Biochemist: The target is the nitrogen fixation protein NifX from Caenispirillum bisanense: MKIALATQDCTRVDAHFGWAAHFMLYDVTPDGARFLRLVRFRGPLAADGDASKLAPKLRALRGCRLVLASAVGLEARAHLRRMDVEPVTALAGAPVDAALGALRDTLRRRPPPWLRRALQSERRRPPP

The starting binder is a nanobody, numbered sequentially rather than by antibody convention: QVQLQESGGGLVQAGGSLRLSCAASGQTSSLDHMGWFRQAPGKEREFVALISLSSGNAYYADSVQGRFTISRDNAETTVYLQMNSLKPEDTAVYYCAALEGLFGTRPDGTVYWGQGTQVTVSS

Predicted starting complex, target first:
């Protein structure tokens, strides 16, 4: 499952979605977390109701199922919902390793229904 | 519905110890993590510690690693925060948090919060 962490300095989940300097992208399974890439954002991207100001962040989330951030505004949540990206703020300020560890614990115990379906589809893919 | 009852806050001298408790009641079978956040005056709420109720894996903020220990009692659905080697910068209101999961299955989120308990560390 692909996820994004909104971060200012790549050490903690400490960025508001609309003002994040970075997204760190991971492929997360119950058994591990694999770093995919870092996406950097420059300029003032504020969550002020203008969808065009959010567009670079929404494009960066293509293929992701989660975004972890310290906060997510109502407009951004609406866009994320339409993209089937779940915003998670419960781990605001947590170190990246703690956020990934807690996520893996949840995946091992009680994956949500949509994720169970996605994992079943992925096992049909040939190995890389 | 989940209710959280915190206890154990107070005033302590630097270098001292405190133990916070948080008991969850109500429909607690849906909880998967519990933990602690803190808020100092004029600052944003910050992550302190989290424990998985199923695995017992514990996670800490860098600022408390090695000094604080989170533990659980699943029979009572209670978590504890043992705070050792306390510093004046640990002064804050400490909030218990209980998570039904990291994935919001409800529009209003999945995090339950306690009322907060004051921890004051004097020099």
């Amino acid at each position: 499952m692909k996820i994004a962490l909104a971060t200012q300095d790549c050490t903690r989940v400490d960025a508001h979605f609309g003002w994040a300097a970075h997204f760190m992208l991971y492929d997360v399974t119950p058994d591990g977390a694999r770093f995919l890439r870092l996406v950097r954002f420059r300029g003032p991207l504020a969550a002020d109701g203008d969808a065009s100001k959010l567009a670079p962040k929404l494009r960066a989330l293509r293929g992701c199922r989660l975004v972890l951030a310290s906060a997510v505004g109502l407009e951004a949540r609406a866009h994320l919902r339409r993209m089937d990206v779940e915003p998670v703020t419960a781990l605001a300020g947590a170190p990246v390793d703690a956020a990934l560890g807690a996520l893996r614990d949840t995946l091992r115990r009680r994956p949500p229904p949509w994720l169970r379906r996605a994992l079943q589809s992925e096992r049909r893919r040939p190995p890389p | 519905q989940v209710q959280l009852q915190e206890s154990g806050g107070g005033l302590v001298q630097a270098g001292g110890s405190l133990r916070l408790s948080c008991a969850a009641s109500g429909q607690t079978s849906s909880l998967d993590h519990m933990g602690w956040f803190r808020q100092a005056p004029g600052k944003e709420r910050e992550f302190v510690a989290l424990i998985s109720l199923s695995s017992g894996n514990a996670y800490y903020a860098d600022s408390v690693q090695g000094r604080f220990t989170i533990s659980r009692d699943n029979a009572e659905t209670t978590v504890y925060l043992q705070m050792n080697s306390l510093k004046p910068e640990d002064t804050a209101v400490y909030y218990c948090a209980a998570l039904e999961g990291l994935f919001g299955t409800r529009p209003d989120g999945t995090v339950y919060w306690g009322q907060g308990t004051q921890v004051t560390v004097s020099s």

Where does it sit?

Structural biologist: Across NifX's A90–P95 loop and the following helix, which carries A102, D105, T106 and R109. Every structure and binding outcome here is computed, not measured. Each round modifies the best design so far, the reference.

Biochemist: In the binder, CDR1's D32 hydrogen-bonds to target T106 and touches R109; CDR3's L99 touches target A90. Is D32Y with L99F better, worse or tied?

Structural biologist: Predicted better, so both swaps enter the reference. Y32 lies against target T106, R109 and R110, bonding to R110's backbone, while F99 keeps target A90. Tyrosine's reach may help, but neither swap is isolated.

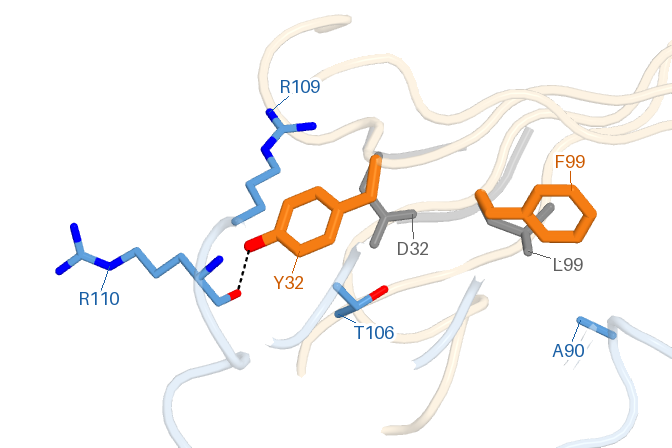
D32Y and L99F beside target A90, T106, R109 and R110, with old side chains gray, new ones orange and target residues blue. These views use one predicted model apiece and draw its polar contacts as dashes; some don't hold up in repeat predictions, and the text doesn't count them.

Biochemist: CDR2's Y59 covers target A98 and A102 and bonds to G101 and D105; CDR3's R106 grazes target E86. What follows from Y59M with R106Y?

Structural biologist: A large predicted decline. Y106's backbone bonds to target E86, but M59 retains only target A98 and A102. Losing the ring against the helix may be costly.

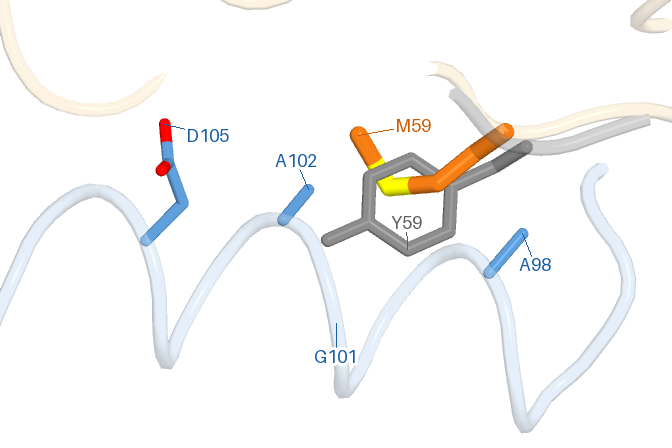
Y59M beside target A98, G101, A102 and D105.

Biochemist: In CDR3, L102 contacts target L66, L103 and W114, P107 meets that tryptophan, and R106 skims it. Do L102D, R106F and P107G help or hurt?

Structural biologist: They hurt predicted binding badly. The binder shifts, leaving D102 against target P113 and the other two with marginal contact. A carboxylate probably suits that hydrophobic patch poorly.

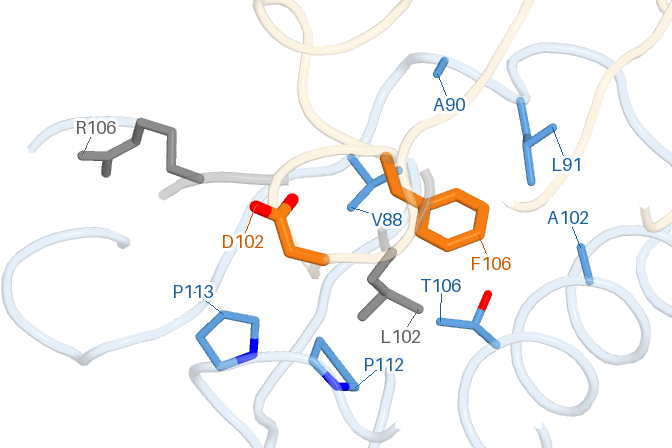
R106F and L102D near target V88, T106 and P113, with the old binder overlaid on the new pose.

Biochemist: CDR2's N57 bonds to target D105, while binder R106 is peripheral. How do N57Y and R106L rank?

Structural biologist: Worse, as modelled. Y57 finds no stable partner, L106 only brushes target E86, and binder Y59 also loses its bond to target D105. Disrupted bonding there may explain it, although binder S52 gains a bond.

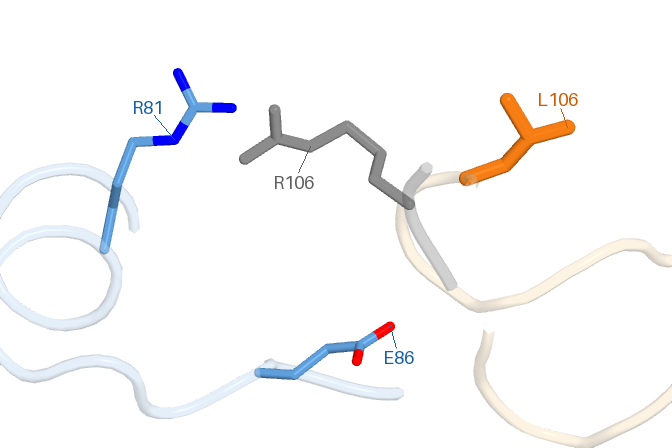
R106L near target R81 and E86.

Biochemist: CDR3's D108 rests against target P112 and W114. What is the effect of D108E plus R106H at the peripheral arginine?

Structural biologist: Essentially none is predicted, so the reference stays. E108 touches target P113 and W114, and H106's backbone bonds to target E86. Both positions seem tolerant.

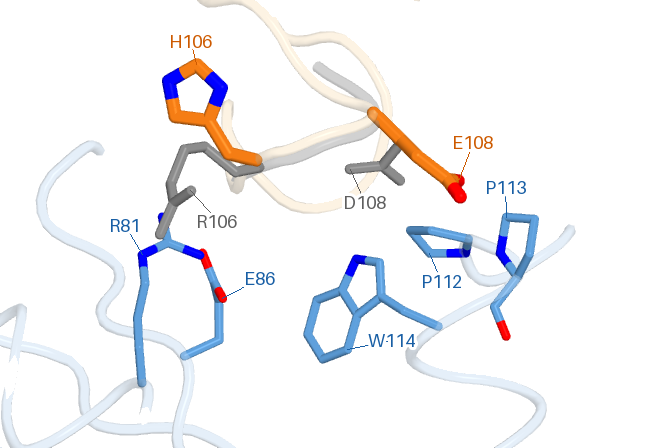
D108E and R106H near target E86, P113 and W114.

Biochemist: CDR2's L50 hardly reaches target L91 and A102; binder L102 occupies the hydrophobic patch. Do L50V and L102Q help or hurt?

Structural biologist: They hurt, by prediction. V50 stays marginal, and Q102 bonds to target T106 but leaves L103, P112 and W114. A polar bond may not repay the lost packing.

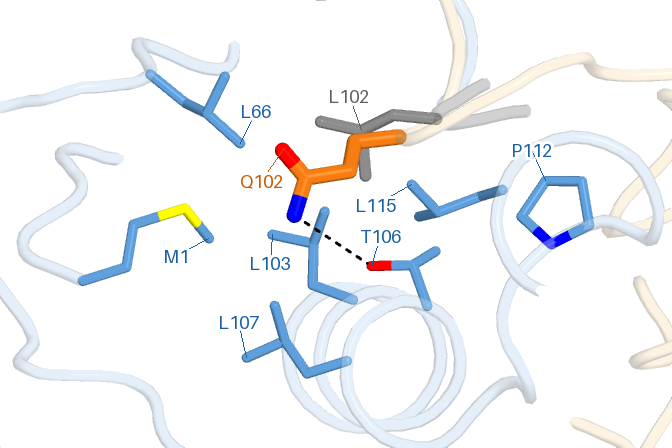
L102Q among target M1, L66, L103 and T106.

Biochemist: CDR1's H33 touches target A102, and binder Y59 lines the same helix. Better, worse or tied for H33Y with Y59R?

Structural biologist: Far worse in the prediction. No reliable binding arrangement emerges, so contacts cannot tell us why.

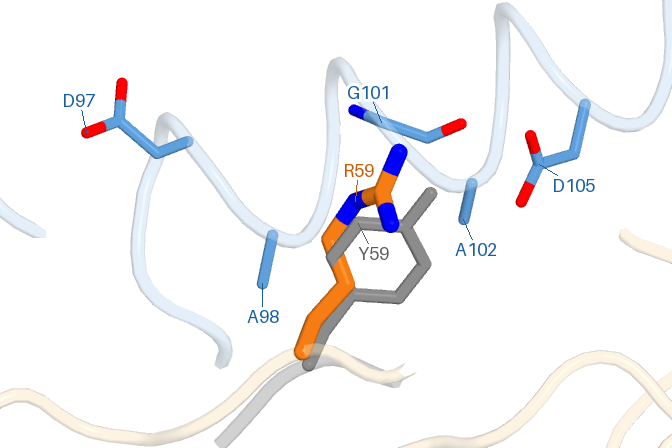
Y59R with target A98, G101 and D105.

Biochemist: What comes of Y59P and L102G, replacing the binder's tyrosine on the helix and leucine in the patch?

Structural biologist: A steep computed decline, again without a trustworthy placement. Both swaps remove substantial side chains, and proline could distort the backbone, but that is conjecture.

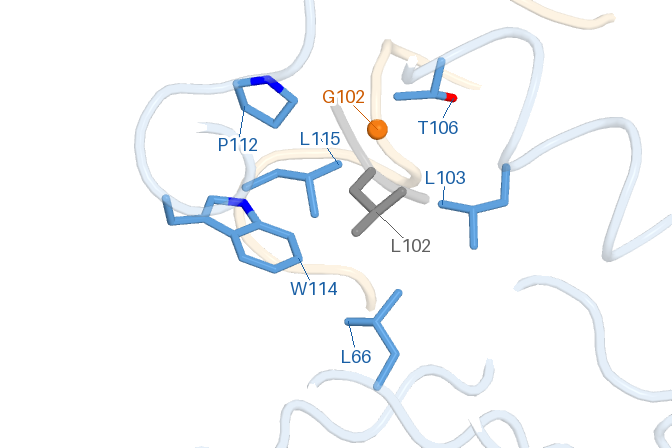
L102G with target L66, L103 and W114.

Biochemist: CDR2's S55 and N57 both bond to target D105; binder F99 touches target A90. Do S55K, N57H and F99Y help or hurt?

Structural biologist: They are predicted to hurt greatly. The binder moves, and although Y99 adds target L91, H57 scarcely reaches target D105 and K55 approaches target R108. Lost bonds and charge repulsion are plausible causes.

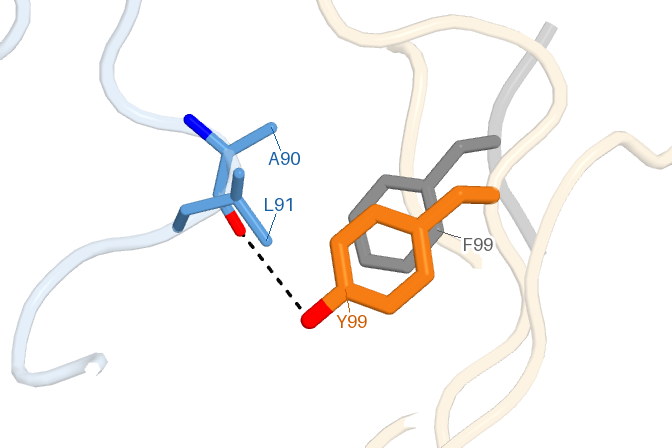
F99Y beside target A90 and L91.

Biochemist: CDR3's F103 contacts target V88, L91, A102 and L103. Binder H33 and N57 meet target A102 and D105, respectively. How do H33F, N57S and F103Y rank?

Structural biologist: Predicted worse. In a shifted pose, Y103 bonds to the backbone of target T106 and R110, and F33 touches target A102 and D105. S57 disengages, and binder Y32 and Y59 each lose a bond, perhaps outweighing the gains.

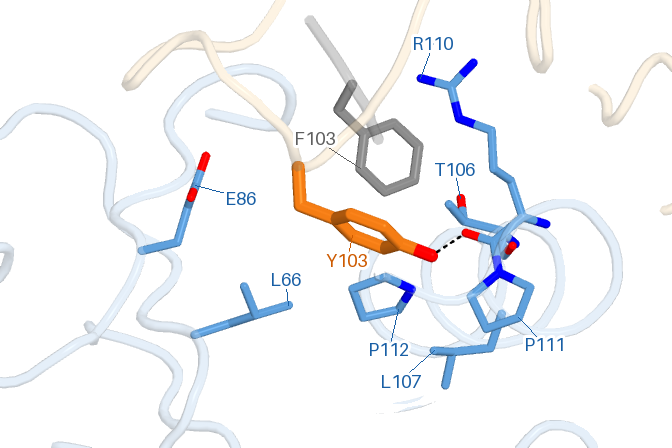
F103Y near target T106, R110 and P112, with the old binder overlaid on the new pose.

Biochemist: CDR2's S52 touches target D105, binder F99 meets target A90, and binder D108 meets target P112 and W114. Your verdict on S52G, F99L and D108E?

Structural biologist: A predicted improvement, and all three carry forward. L99 keeps target A90, while G52 and E108 make little or no contact. Binder H33 now bonds to target D105, and binder L102 moves onto target L91 and A102. Glycine may allow this resettling, though its share is unknown.

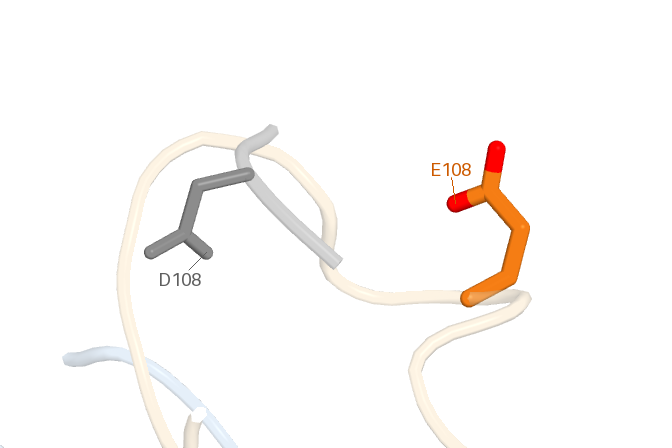
D108E, with the old binder overlaid on the new pose and no target residue close enough to draw.

Biochemist: Binder H33 now holds target A102 and D105; CDR3's T110 grazes target A90. Do H33T and T110V help or hurt?

Structural biologist: They hurt severely in the prediction, leaving no dependable pose to inspect. Threonine may be too short to replace histidine.

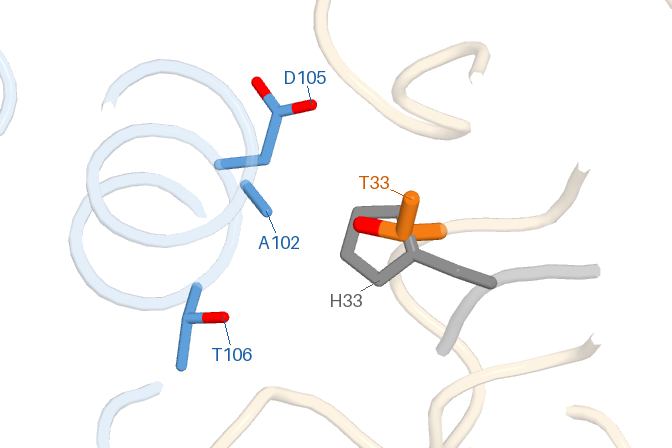
H33T with target A102, D105 and T106.

Biochemist: CDR1's S29 bonds through its backbone to target R109. Binder L102 and F103 share target L103, with the phenylalanine also covering target L66, L107 and P112. Where do S29Q, L102M and F103Q rank?

Structural biologist: Far worse, as computed. Q29 keeps the bond, M102 touches target V88 and L103, and Q103 reaches only target P112 and W114. Reduced hydrophobic packing may be responsible.

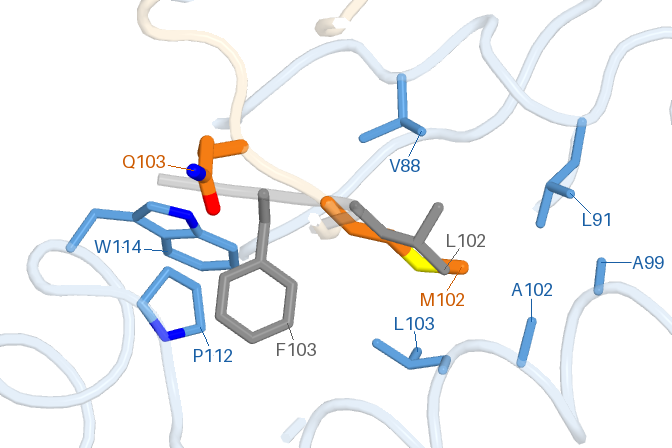
F103Q and L102M near target V88, L103, P112 and W114.

Biochemist: Binder Y32 lies against target T106 and R109, binder L99 against target A90, and binder F103 in the patch. What do Y32L, L99F and F103S change?

Structural biologist: Little in predicted binding; the reference stands. S103 makes only glancing contact, but L32 adds target R110 and F99 adds target L91. Those gains may compensate.

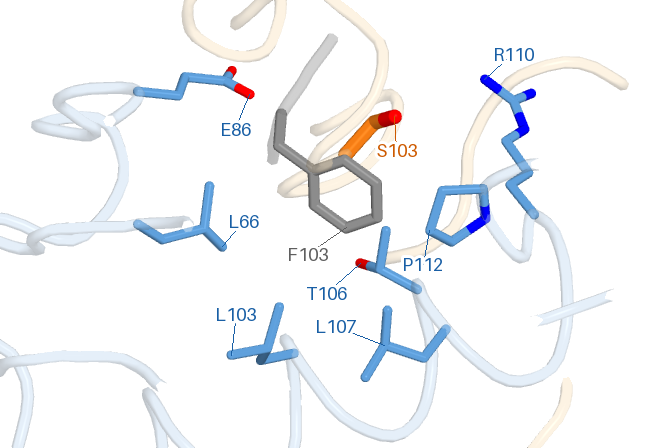
F103S near target L66, E86 and T106.

Biochemist: CDR3's V111 touches target A90, binder N57 bonds to target D105, and binder Y32 meets target T106 and R109. Do Y32W, N57K and V111Y help or hurt?

Structural biologist: They hurt modelled binding sharply. W32 adds target R110, but Y111 makes scant contact and K57 sits near target R104. Repulsion probably contributes, as may binder Y59's lost hydrogen bonds.

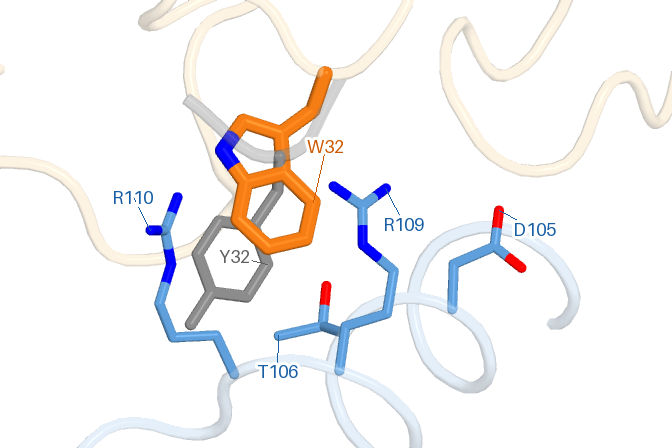
Y32W beside target T106, R109 and R110.

Biochemist: And the consequence of Y32N with L99N, where the old residues touch target T106, R109 and A90?

Structural biologist: A large expected decline. N32 bonds to target R109, N99 nearly loses target A90, and binder G104 loses its backbone bond to target E86. Small polar groups seem poor substitutes for this packing.

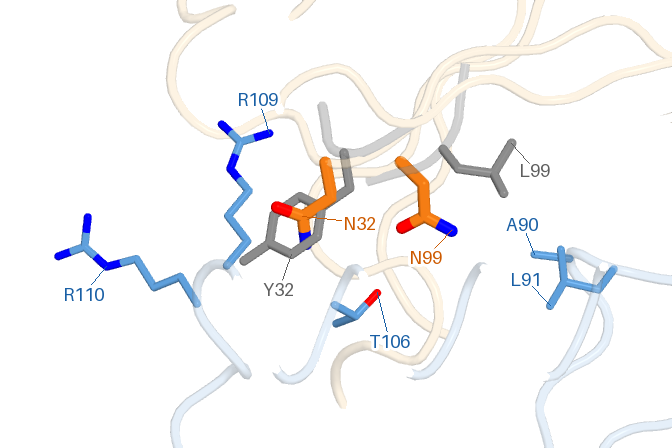
Y32N and L99N near target A90, T106 and R109.

Biochemist: Binder Y59 touches target A98 and bonds to G101 and D105. In CDR3, G101 has no lasting contact and P107 skims target E86. Do Y59W, G101S and P107R help or hurt?

Structural biologist: They help, by prediction, and are kept. W59 spreads over target D97, A98 and G101 without tyrosine's bonds. S101 brushes target T106, and R107 has no consistent partner. The broader ring is a plausible reason, but it is not isolated.

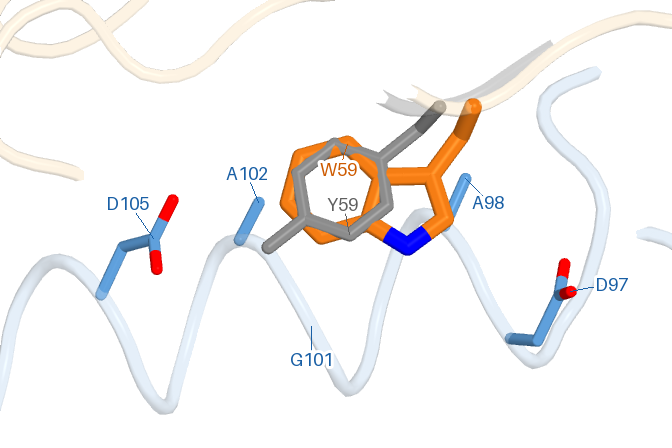
Y59W beside target D97, A98 and G101.

Biochemist: Which design is best overall?

Structural biologist: That one, predicted to be far better than the start, carrying D32Y, S52G, Y59W, G101S, P107R and D108E: QVQLQESGGGLVQAGGSLRLSCAASGQTSSLYHMGWFRQAPGKEREFVALIGLSSGNAWYADSVQGRFTISRDNAETTVYLQMNSLKPEDTAVYYCAALESLFGTRREGTVYWGQGTQVTVSS

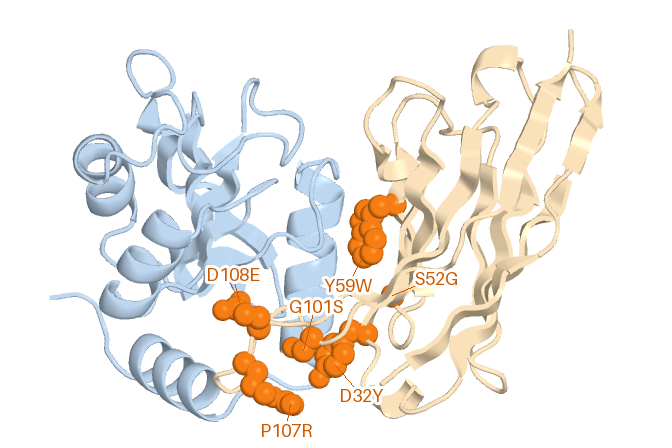
The final complex, with NifX pale blue, the binder pale orange and side chains differing from the start as orange spheres.

Biochemist: What does this target want from a binder?

Structural biologist: Since the swaps come in groups, each preference is an inference. The predictions favor an aromatic residue at binder position 59 along the helix, and binder H33, S55 and N57 hydrogen-bonding to target D105, with a small residue at binder 52.

They also favor packing from the binder's other loops: tyrosine or perhaps leucine at 32, leucine or phenylalanine at 99, and leucine at 102. Binder F103 covers the hydrophobic patch around target L103, although serine there ties when accompanied by other swaps.

They disfavor polar residues or glycine at binder 102, paired asparagines at 32 and 99, replacing H33 or N57, and lysine at 55 or 57, where the target's acidic D105 is flanked by its positive R104 and R108.